Reshaping an antibody Fv against a bacterial monooxygenase

A glutamine at the end of a helix stands out in this site on the target, an antibiotic biosynthesis monooxygenase from Pseudomonadota: the starting antibody both hydrogen-bonds to it and lays an aromatic ring against it. All complexes here are models, and every binding outcome is predicted from them, not measured.

Target sequence: MEVLGEQGAEGRKAFYIQIEALPGKEEAVLQMLRDINACVEQEPATGPWFAVRFGPSSFAIFEAFPDLAGRQAHVEGGGGVIFRDIERMNAILAYPAQVHRADVLISKDYFSYAFN

Starting Fv: VH: QVQLVQSGAEVKKPGASVKVSCKASGYTFTAYNINWMRQAPGQGLEWMGWIIPKVGITKYADKFQGRVTFTLDTSISTAYMELSRLRSDDTAVYYCARIDKDYFAFDYWGQGTLVTVSS VL: DVVMTQSPLSLPVTLGQPASISCRSSQSLLASNGAIALHWYLQKPGQSPQLLIYKASNRASGVPDRFSGSGSGTDFTLKISRVEAEDVGVYYCMQGLYSVPTFGQGTKLEIK

The two are predicted to dock like this:
């Protein structure tokens, strides 16, 4: 993966992650996203979390955290293990996942601390 | 009824390894993560790490990195903790616990496994 | 790691009297959704820990209403309105918000 953007000021934090599947590897990317979701289920400081699809091979993750410590906890979580598996990632992604660090400027939240 | 049942007490010499089992029942084993803690005699609780049964991914506390291994046998709903190169200060009660998906608290604990390391 | 500091560490109490235990965290435990990732456990003599209070103020199933939790941010309190003999044990606070769950040192409640 490739990490971009600044660490940010105090306040709510996010990642925007761009993901592009190799031709014919779209189902393998979907399985990778399910595996990451299983890791995120343990992370009370990660939320909201969205895996989205823009086209046949183009995907993204948008996720938020209460602060820098919550985002760092996510970096140290199971999703990070998956993205650092270079052999798996090279087999299914057209290029390294692009992980953009961000500050949350505005939101409307109805999500609880706990996720189903 | 949710239960976590651990293997029995062990006595080990310094330099040996120990493998503690934690058998889960009363819930879908792969739906909840398992954490391991320990407690030395007369001391507080210490987190050792977790394993995510759905994907087999682990995290270990820095203190135990390189000495501890968590594994699973999902066919019998059992988690394992193996600690190698034992020292006398590894004498403790070892616990497995399930983390609640809504509160992220340890809602059910195993009964504990005493591991005694003596020369 | 987030440091959790309990006080007192030893708490002798007369039966029927109230008890109060303090827990302070080195960082805020307030998540962005308003939840508080602070939990209390009781470890009775010879037993494993059991969940007592979750999210600072919610009693776990089967916990008597003489137990209550309060606090926000970094300062938290567990109260027992009238101590009973079965309340003897070690009380731990724990944070579960950040990467490494951490426990307070424990407060040993004894009947004097």
């Amino acid at each position: 993966m490739e990490v971009l953007g600044e660490q940010g000021a105090e306040g709510r934090k996010a990642f925007y992650i761009q993901i592009e599947a190799l031709p014919g590897k779209e189902e393998a990317v979907l399985q990778m996203l399910r595996d990451i979701n299983a890791c995120v289920e343990q992370e009370p400081a990660t939320g909201p979390w969205f895996a989205v699809r823009f086209g046949p091979s183009s995907f993204a993750i948008f996720e938020a955290f209460p602060d820098l410590a919550g985002r760092q906890a996510h970096v140290e979580g199971g999703g990070g293990v998956i993205f650092r598996d270079i052999e798996r990632m090279n087999a299914i992604l057209a290029y390294p996942a692009q992980v953009h660090r961000a500050d949350v400027l505005i939101s409307k939240d109805y999500f609880s601390y706990a996720f189903n | 009824q949710v239960q976590l049942v651990q293997s029995g007490a062990e006595v080990k010499k310094p330099g040996a390894s120990v493998k503690v089992s934690c058998k889960a029942s009363g819930y879908t084993f792969t739906a909840y993560n398992i954490n391991w803690m320990r407690q030395a005699p007369g001391q507080g609780l210490e987190w050792m790490g977790w394993i995510i049964p759905k994907v087999g991914i682990t995290k270990y506390a820095d203190k135990f990195q390189g000495r501890v291994t968590f594994t699973l046998d999902t066919s019998i709903s059992t988690a394992y903790m193996e600690l190698s190169r034992l020292r006398s200060d590894d004498t403790a009660v070892y616990y497995c616990a399930r983390i609640d998906k809504d509160y992220f608290a340890f809602d059910y604990w195993g009964q504990g496994t005493l591991v005694t390391v003596s020369s | 790691d987030v440091v959790m500091t309990q006080s007192p560490l030893s708490l002798p109490v007369t039966l029927g009297q109230p008890a109060s235990i303090s827990c302070r965290s080195s960082q805020s435990l307030l998540a962005s959704n308003g939840a508080i990732a602070l939990h209390w456990y009781l470890q009775k003599p010879g037993q494993s820990p059991q969940l007592l209070i979750y999210k600072a103020s919610n009693r776990a199933s089967g916990v008597p209403d003489r137990f209550s939790g309060s606090g926000s941010g970094t300062d938290f309190t567990l109260k027992i309105s009238r101590v009973e003999a079965e309340d003897v044990g070690v009380y731990y606070c724990m944070q579960g918000l950040y990467s490494v769950p951490t426990f307070g040192q424990g407060t040993k409640l004894e009947i004097k």

Numbering is sequential along each chain. Antibody residues are marked heavy-chain or light-chain; the rest, including that glutamine, Gln42, are the target's. Each design is built on and compared with the reference, the best so far.

Heavy-chain Trp50His/Ile57Asn gives a large predicted loss against the start. In CDR-H2, the isoleucine rests on Gly78, Val81 and Ile82, while the tryptophan only grazes Gly77 and Gly78. The variant cannot be placed reliably, so its contacts offer no explanation.

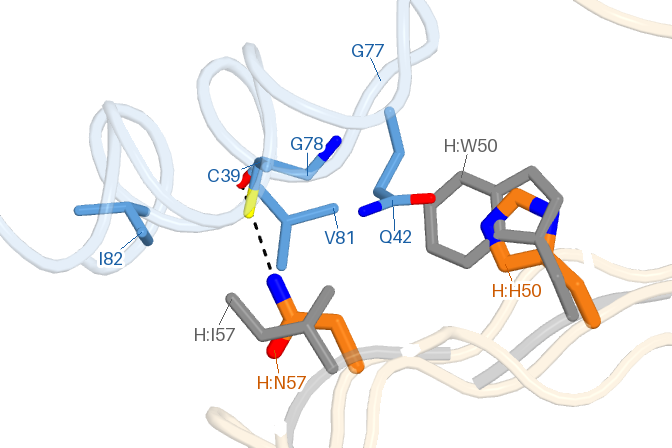
Heavy-chain Trp50His/Ile57Asn near Gly78, Val81 and Ile82, with old side chains gray, new ones orange and target residues blue. Dashes in these pictures mark polar contacts in a single prediction; the text goes by what most predictions agree on, which may be fewer bonds.

Heavy-chain Ile57Val/Ile99Tyr is expected to help and becomes the reference. Valine keeps Gly78 and Val81 but gives up Ile82. In CDR-H3, tyrosine packs against Gln42, which isoleucine hardly reaches, plausibly because a flat ring suits an amide. Heavy-chain Lys101 also picks up Glu41, and light-chain Ser32 forms a backbone-to-backbone hydrogen bond with Pro44.

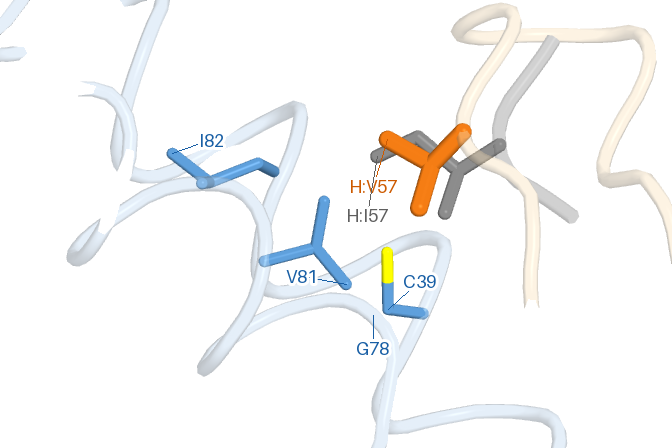
Heavy-chain Ile57Val beside Gly78, Val81 and Ile82.

With heavy-chain Ile52Phe and light-chain Ala37Val, computed binding goes up, and both are carried forward. The CDR-H2 ring extends a contact with Cys39 to Ala38 and Gln42, while the CDR-L1 valine reaches Pro44, which alanine misses. Together they seem to outweigh a lost hydrogen bond from heavy-chain Asn33 to Gln42.

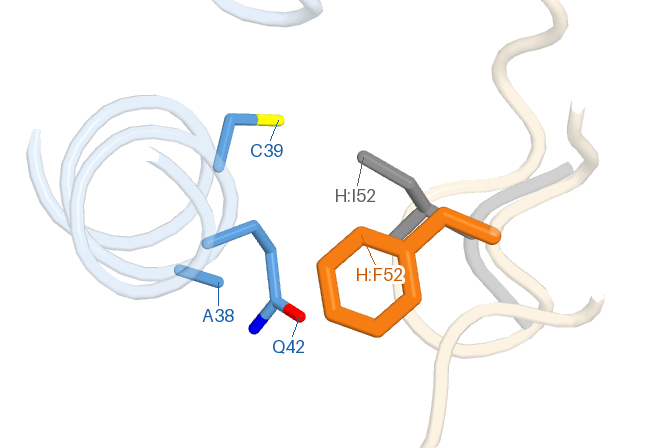
Heavy-chain Ile52Phe with Ala38, Cys39 and Gln42.

Heavy-chain Tyr99Phe with light-chain Ser32Ile is expected to hurt. In the reference, the tyrosine hydrogen-bonds to the Gln42 backbone; phenylalanine, lacking the hydroxyl, keeps only the packing. Isoleucine adds Ala64, Phe65 and Pro66 but loses serine's bonds to the Pro44 and Gly47 backbones. Extra nonpolar contact apparently fails to compensate.

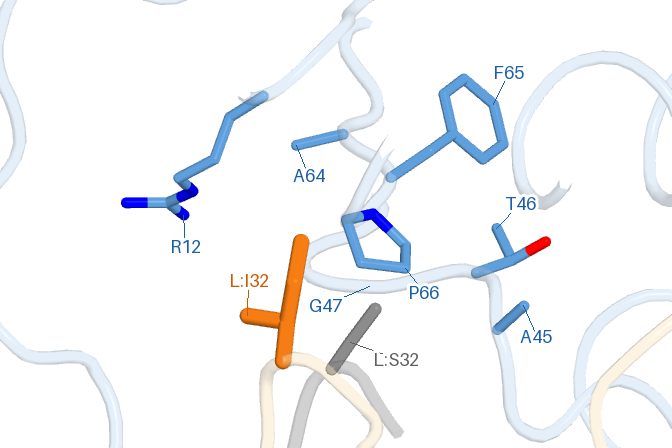
Light-chain Ser32Ile among Gly47, Ala64, Phe65 and Pro66.

Light-chain Ser32Arg/Asn33Tyr/Ala56Val leaves computed binding about level, so the reference stays. Arginine preserves the Pro44 bond and trades the Gly47 backbone bond for one to Thr46. The tyrosine only brushes the surface, and the CDR-L2 position makes no lasting contact either way.

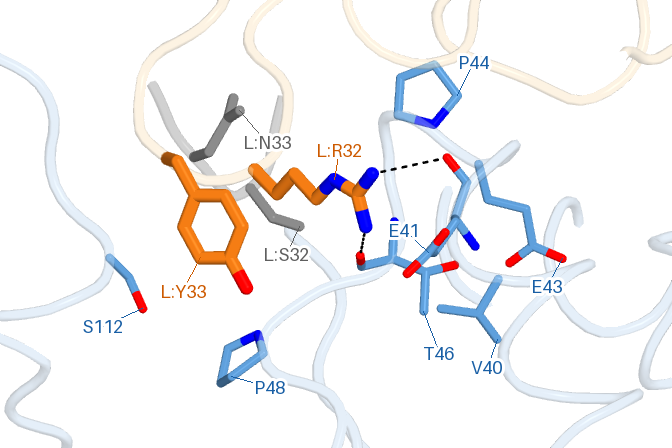
Light-chain Ser32Arg/Asn33Tyr near Pro44, Thr46 and Pro48.

For heavy-chain Val55Leu/Lys101Tyr, computed binding goes down sharply. The CDR-H2 valine touches Asp35, Cys39 and Ile82, but the longer leucine keeps only Asp35, suggesting a poorer fit. In CDR-H3, tyrosine retains Gln42 but loses Glu41, whose negative charge should suit lysine.

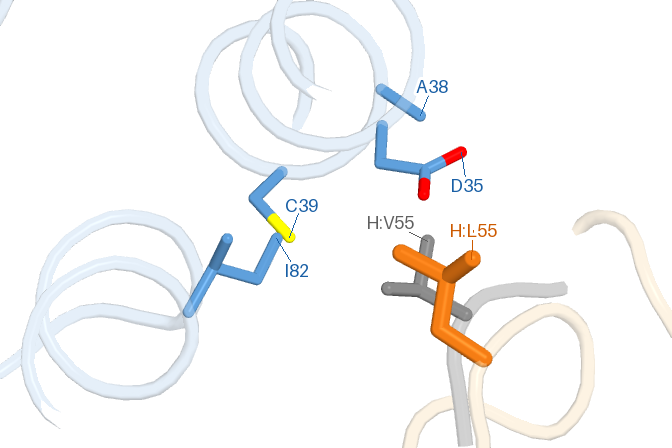
Heavy-chain Val55Leu with Asp35, Cys39 and Ile82.

Light-chain Ala31Gly/Ser32Val/Ala60Phe brings a predicted gain and is the new reference. Valine drops the Gly47 hydrogen bond but keeps the Pro44 backbone bond while nestling against Ala45, Thr46, Gly47 and Pro66. Glycine loosens alanine's contact with Pro44, and the CDR-L2 phenylalanine has no stable target partner. Valine looks the likeliest contributor, though no design isolates it.

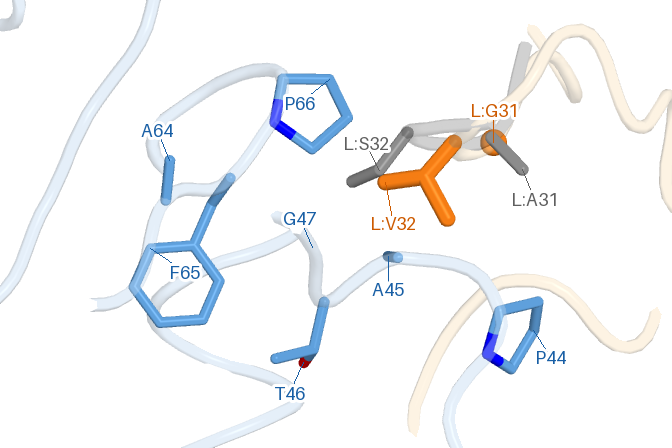
Light-chain Ala31Gly/Ser32Val alongside Pro44 through Gly47 and Pro66.

Heavy-chain Phe52Tyr plus light-chain Val32Tyr is a predicted loss. The heavy-chain ring leaves Cys39, perhaps because a hydroxyl fits that nonpolar spot poorly. The light-chain tyrosine keeps the Pro44 bond but exchanges Ala45 and Pro66 for Pro48.

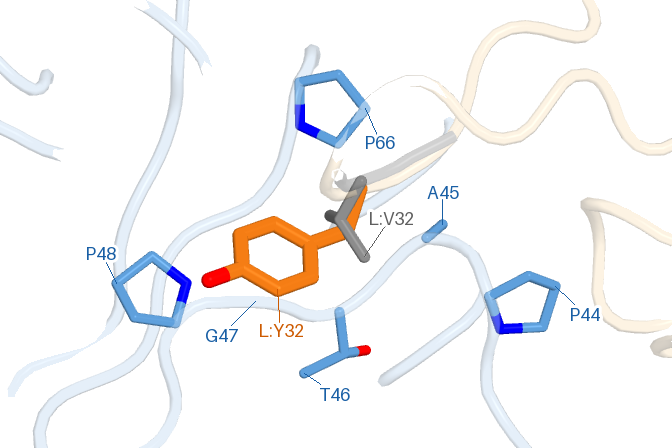
Light-chain Val32Tyr near Pro44, Pro48 and Pro66.

Combining heavy-chain Phe52Ile with light-chain Gly31Arg/Val37Ala is expected to hurt badly. The reversions give up contacts with Ala38 and Pro44, consistent with the earlier gain from the opposite changes. Arginine finds no lasting partner, and neighboring light-chain Val32 loses its backbone bond.

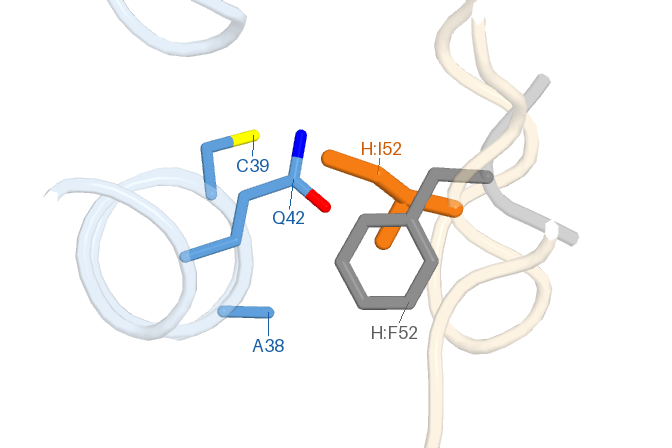
Heavy-chain Phe52Ile beside Ala38, Cys39 and Gln42.

Heavy-chain Lys101Tyr with light-chain Ser99Val sends computed binding far down. Tyrosine again loses Glu41. In CDR-L3, valine still touches Ala73 and Glu76 but cannot supply serine's hydrogen bond to Glu76. Both changes remove a partner for an acidic side chain, which may explain the drop.

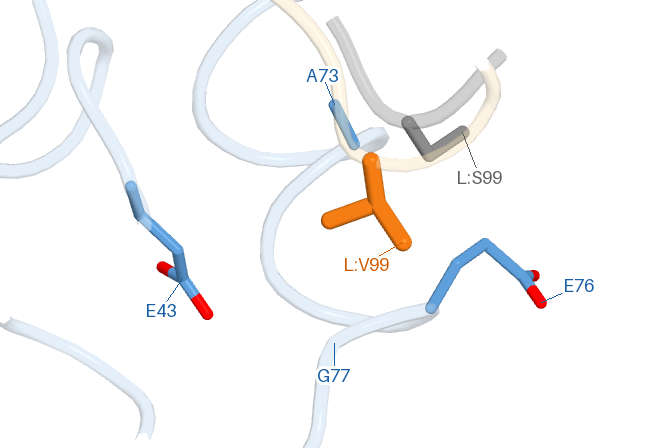
Light-chain Ser99Val with Ala73 and Glu76.

Heavy-chain Tyr99Glu and light-chain Asn33Tyr/Leu97Gly together produce a large predicted loss. They remove the ring on Gln42 and the CDR-L3 leucine covering Pro44 and Ala45; the asparagine has no stable contact to lose. No trustworthy complex emerges, so blaming lost packing is only an inference.

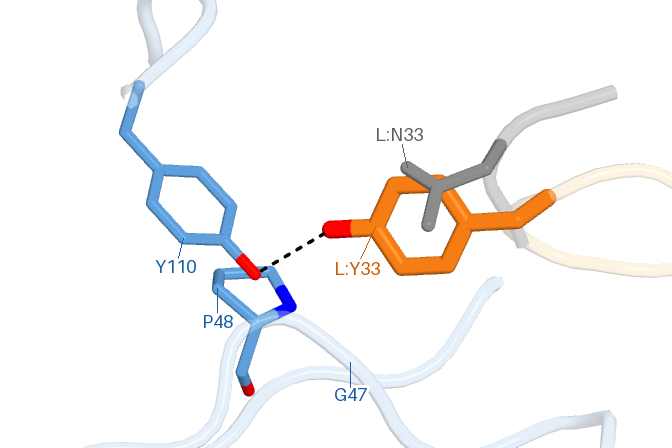
Light-chain Asn33Tyr near Gly47, Pro48 and Tyr110.

Light-chain Leu30Val/Ala35Asp is predicted to be roughly neutral and is not kept. The leucine only skims Pro66, and neither the alanine nor either replacement engages the target steadily, so these CDR-L1 positions appear peripheral.

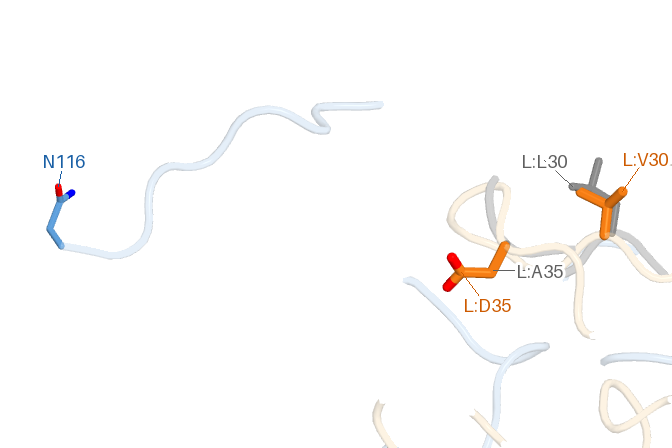
Light-chain Leu30Val/Ala35Asp with target Asn116.

With heavy-chain Tyr99His and light-chain Ile36Ala/Val37Tyr, computed binding goes down steeply. Histidine hydrogen-bonds to Gln42, but no longer to its backbone, and heavy-chain Lys101 loses Glu41 and Gln42. The new tyrosine still meets Pro44, while light-chain position 36 stays off the target, so any effect there is probably indirect.

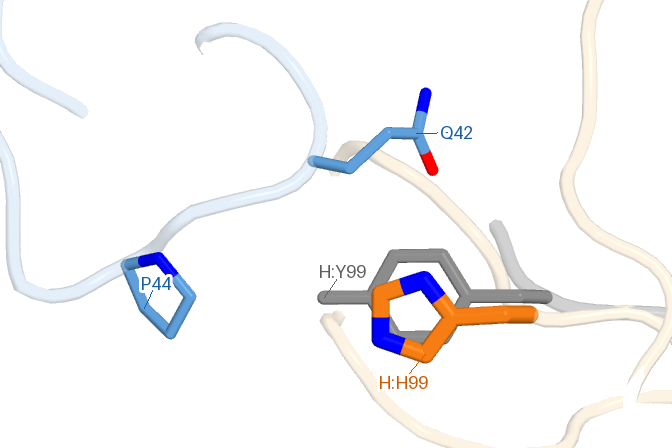
Heavy-chain Tyr99His beside Gln42 and Pro44.

Heavy-chain Lys54Val/Lys101Asn is expected to hurt. Valine scarcely reaches Ala38, where the CDR-H2 lysine rests, and asparagine holds Gln42 but not Glu41. Both replacements may simply be too short, though lost positive charge could also matter.

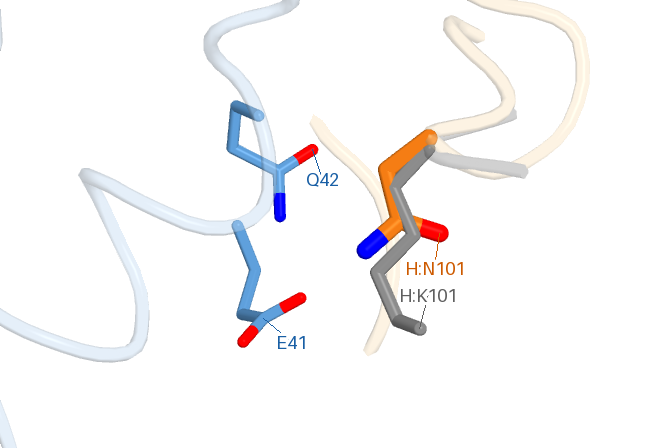
Heavy-chain Lys101Asn with Glu41 and Gln42.

Heavy-chain Phe52Val/Val57Gln comes out as a large predicted loss. Valine retains only Ala38 from the ring's footprint, and glutamine touches Cys39 instead of Val81. Heavy-chain Asn33 and Asn35 gain hydrogen bonds to Gln42, apparently a poor exchange for that packing and for the backbone bond that heavy-chain Tyr99 loses.

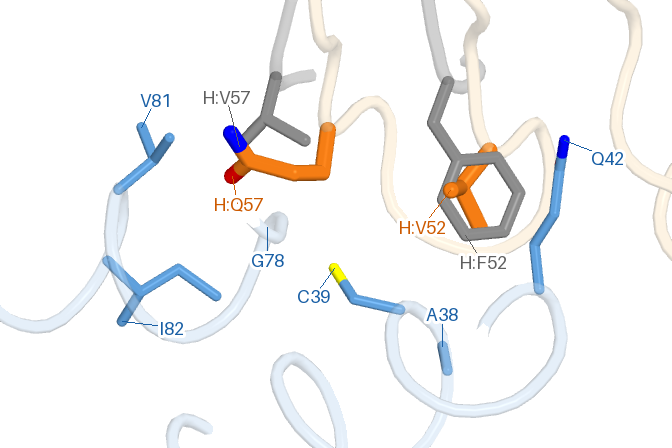
Heavy-chain Phe52Val/Val57Gln among Ala38, Cys39, Gln42 and Val81.

For heavy-chain Phe104Val with light-chain Gly96Leu, computed binding goes down. The CDR-H3 phenylalanine spans Gln42 and Pro44, whereas valine reaches only the proline. The CDR-L3 leucine adds bulk yet, like glycine, merely grazes Pro44.

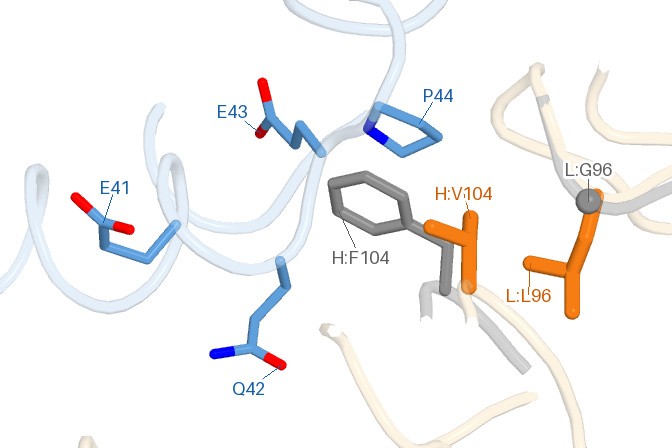
Heavy-chain Phe104Val and light-chain Gly96Leu near Gln42 and Pro44.

The best design overall carries heavy-chain Ile52Phe/Ile57Val/Ile99Tyr and light-chain Ala31Gly/Ser32Val/Ala37Val/Ala60Phe. It shows a large predicted gain over the start, with a confidently modeled interface.

Final Fv: VH: QVQLVQSGAEVKKPGASVKVSCKASGYTFTAYNINWMRQAPGQGLEWMGWIFPKVGVTKYADKFQGRVTFTLDTSISTAYMELSRLRSDDTAVYYCARYDKDYFAFDYWGQGTLVTVSS VL: DVVMTQSPLSLPVTLGQPASISCRSSQSLLGVNGAIVLHWYLQKPGQSPQLLIYKASNRFSGVPDRFSGSGSGTDFTLKISRVEAEDVGVYYCMQGLYSVPTFGQGTKLEIK

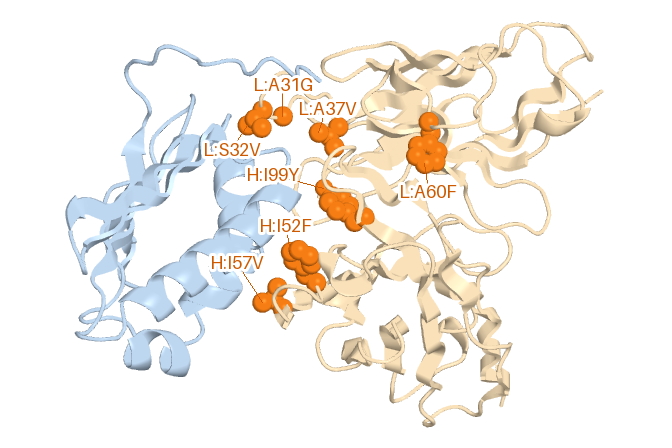
The final complex, target pale blue and binder pale orange, with side chains that differ from the start as orange spheres.

Since the changes come in groups, individual preferences are inferences. Along the helix ending at Gln42, the predictions favor heavy-chain aromatics: Phe52 across Ala38, Cys39 and Gln42, Tyr99 bonding to the glutamine's backbone, and Phe104 bridging to Pro44. Around them, they favor compact heavy-chain valines at 55 and 57, and long lysines at 54 and 101 reaching Ala38 and Glu41.

On the loop from Pro44 to Gly47, they favor modest nonpolar side chains, light-chain Val32, Val37 and Leu97, with the Pro44 backbone bond intact. Glu76 appears to want a small hydrogen-bond donor such as light-chain Ser99. The models argue against shrinking the aromatics, enlarging those valines, stripping the glutamates of their partners, or trading packing around Gln42 for extra hydrogen bonds to its side chain.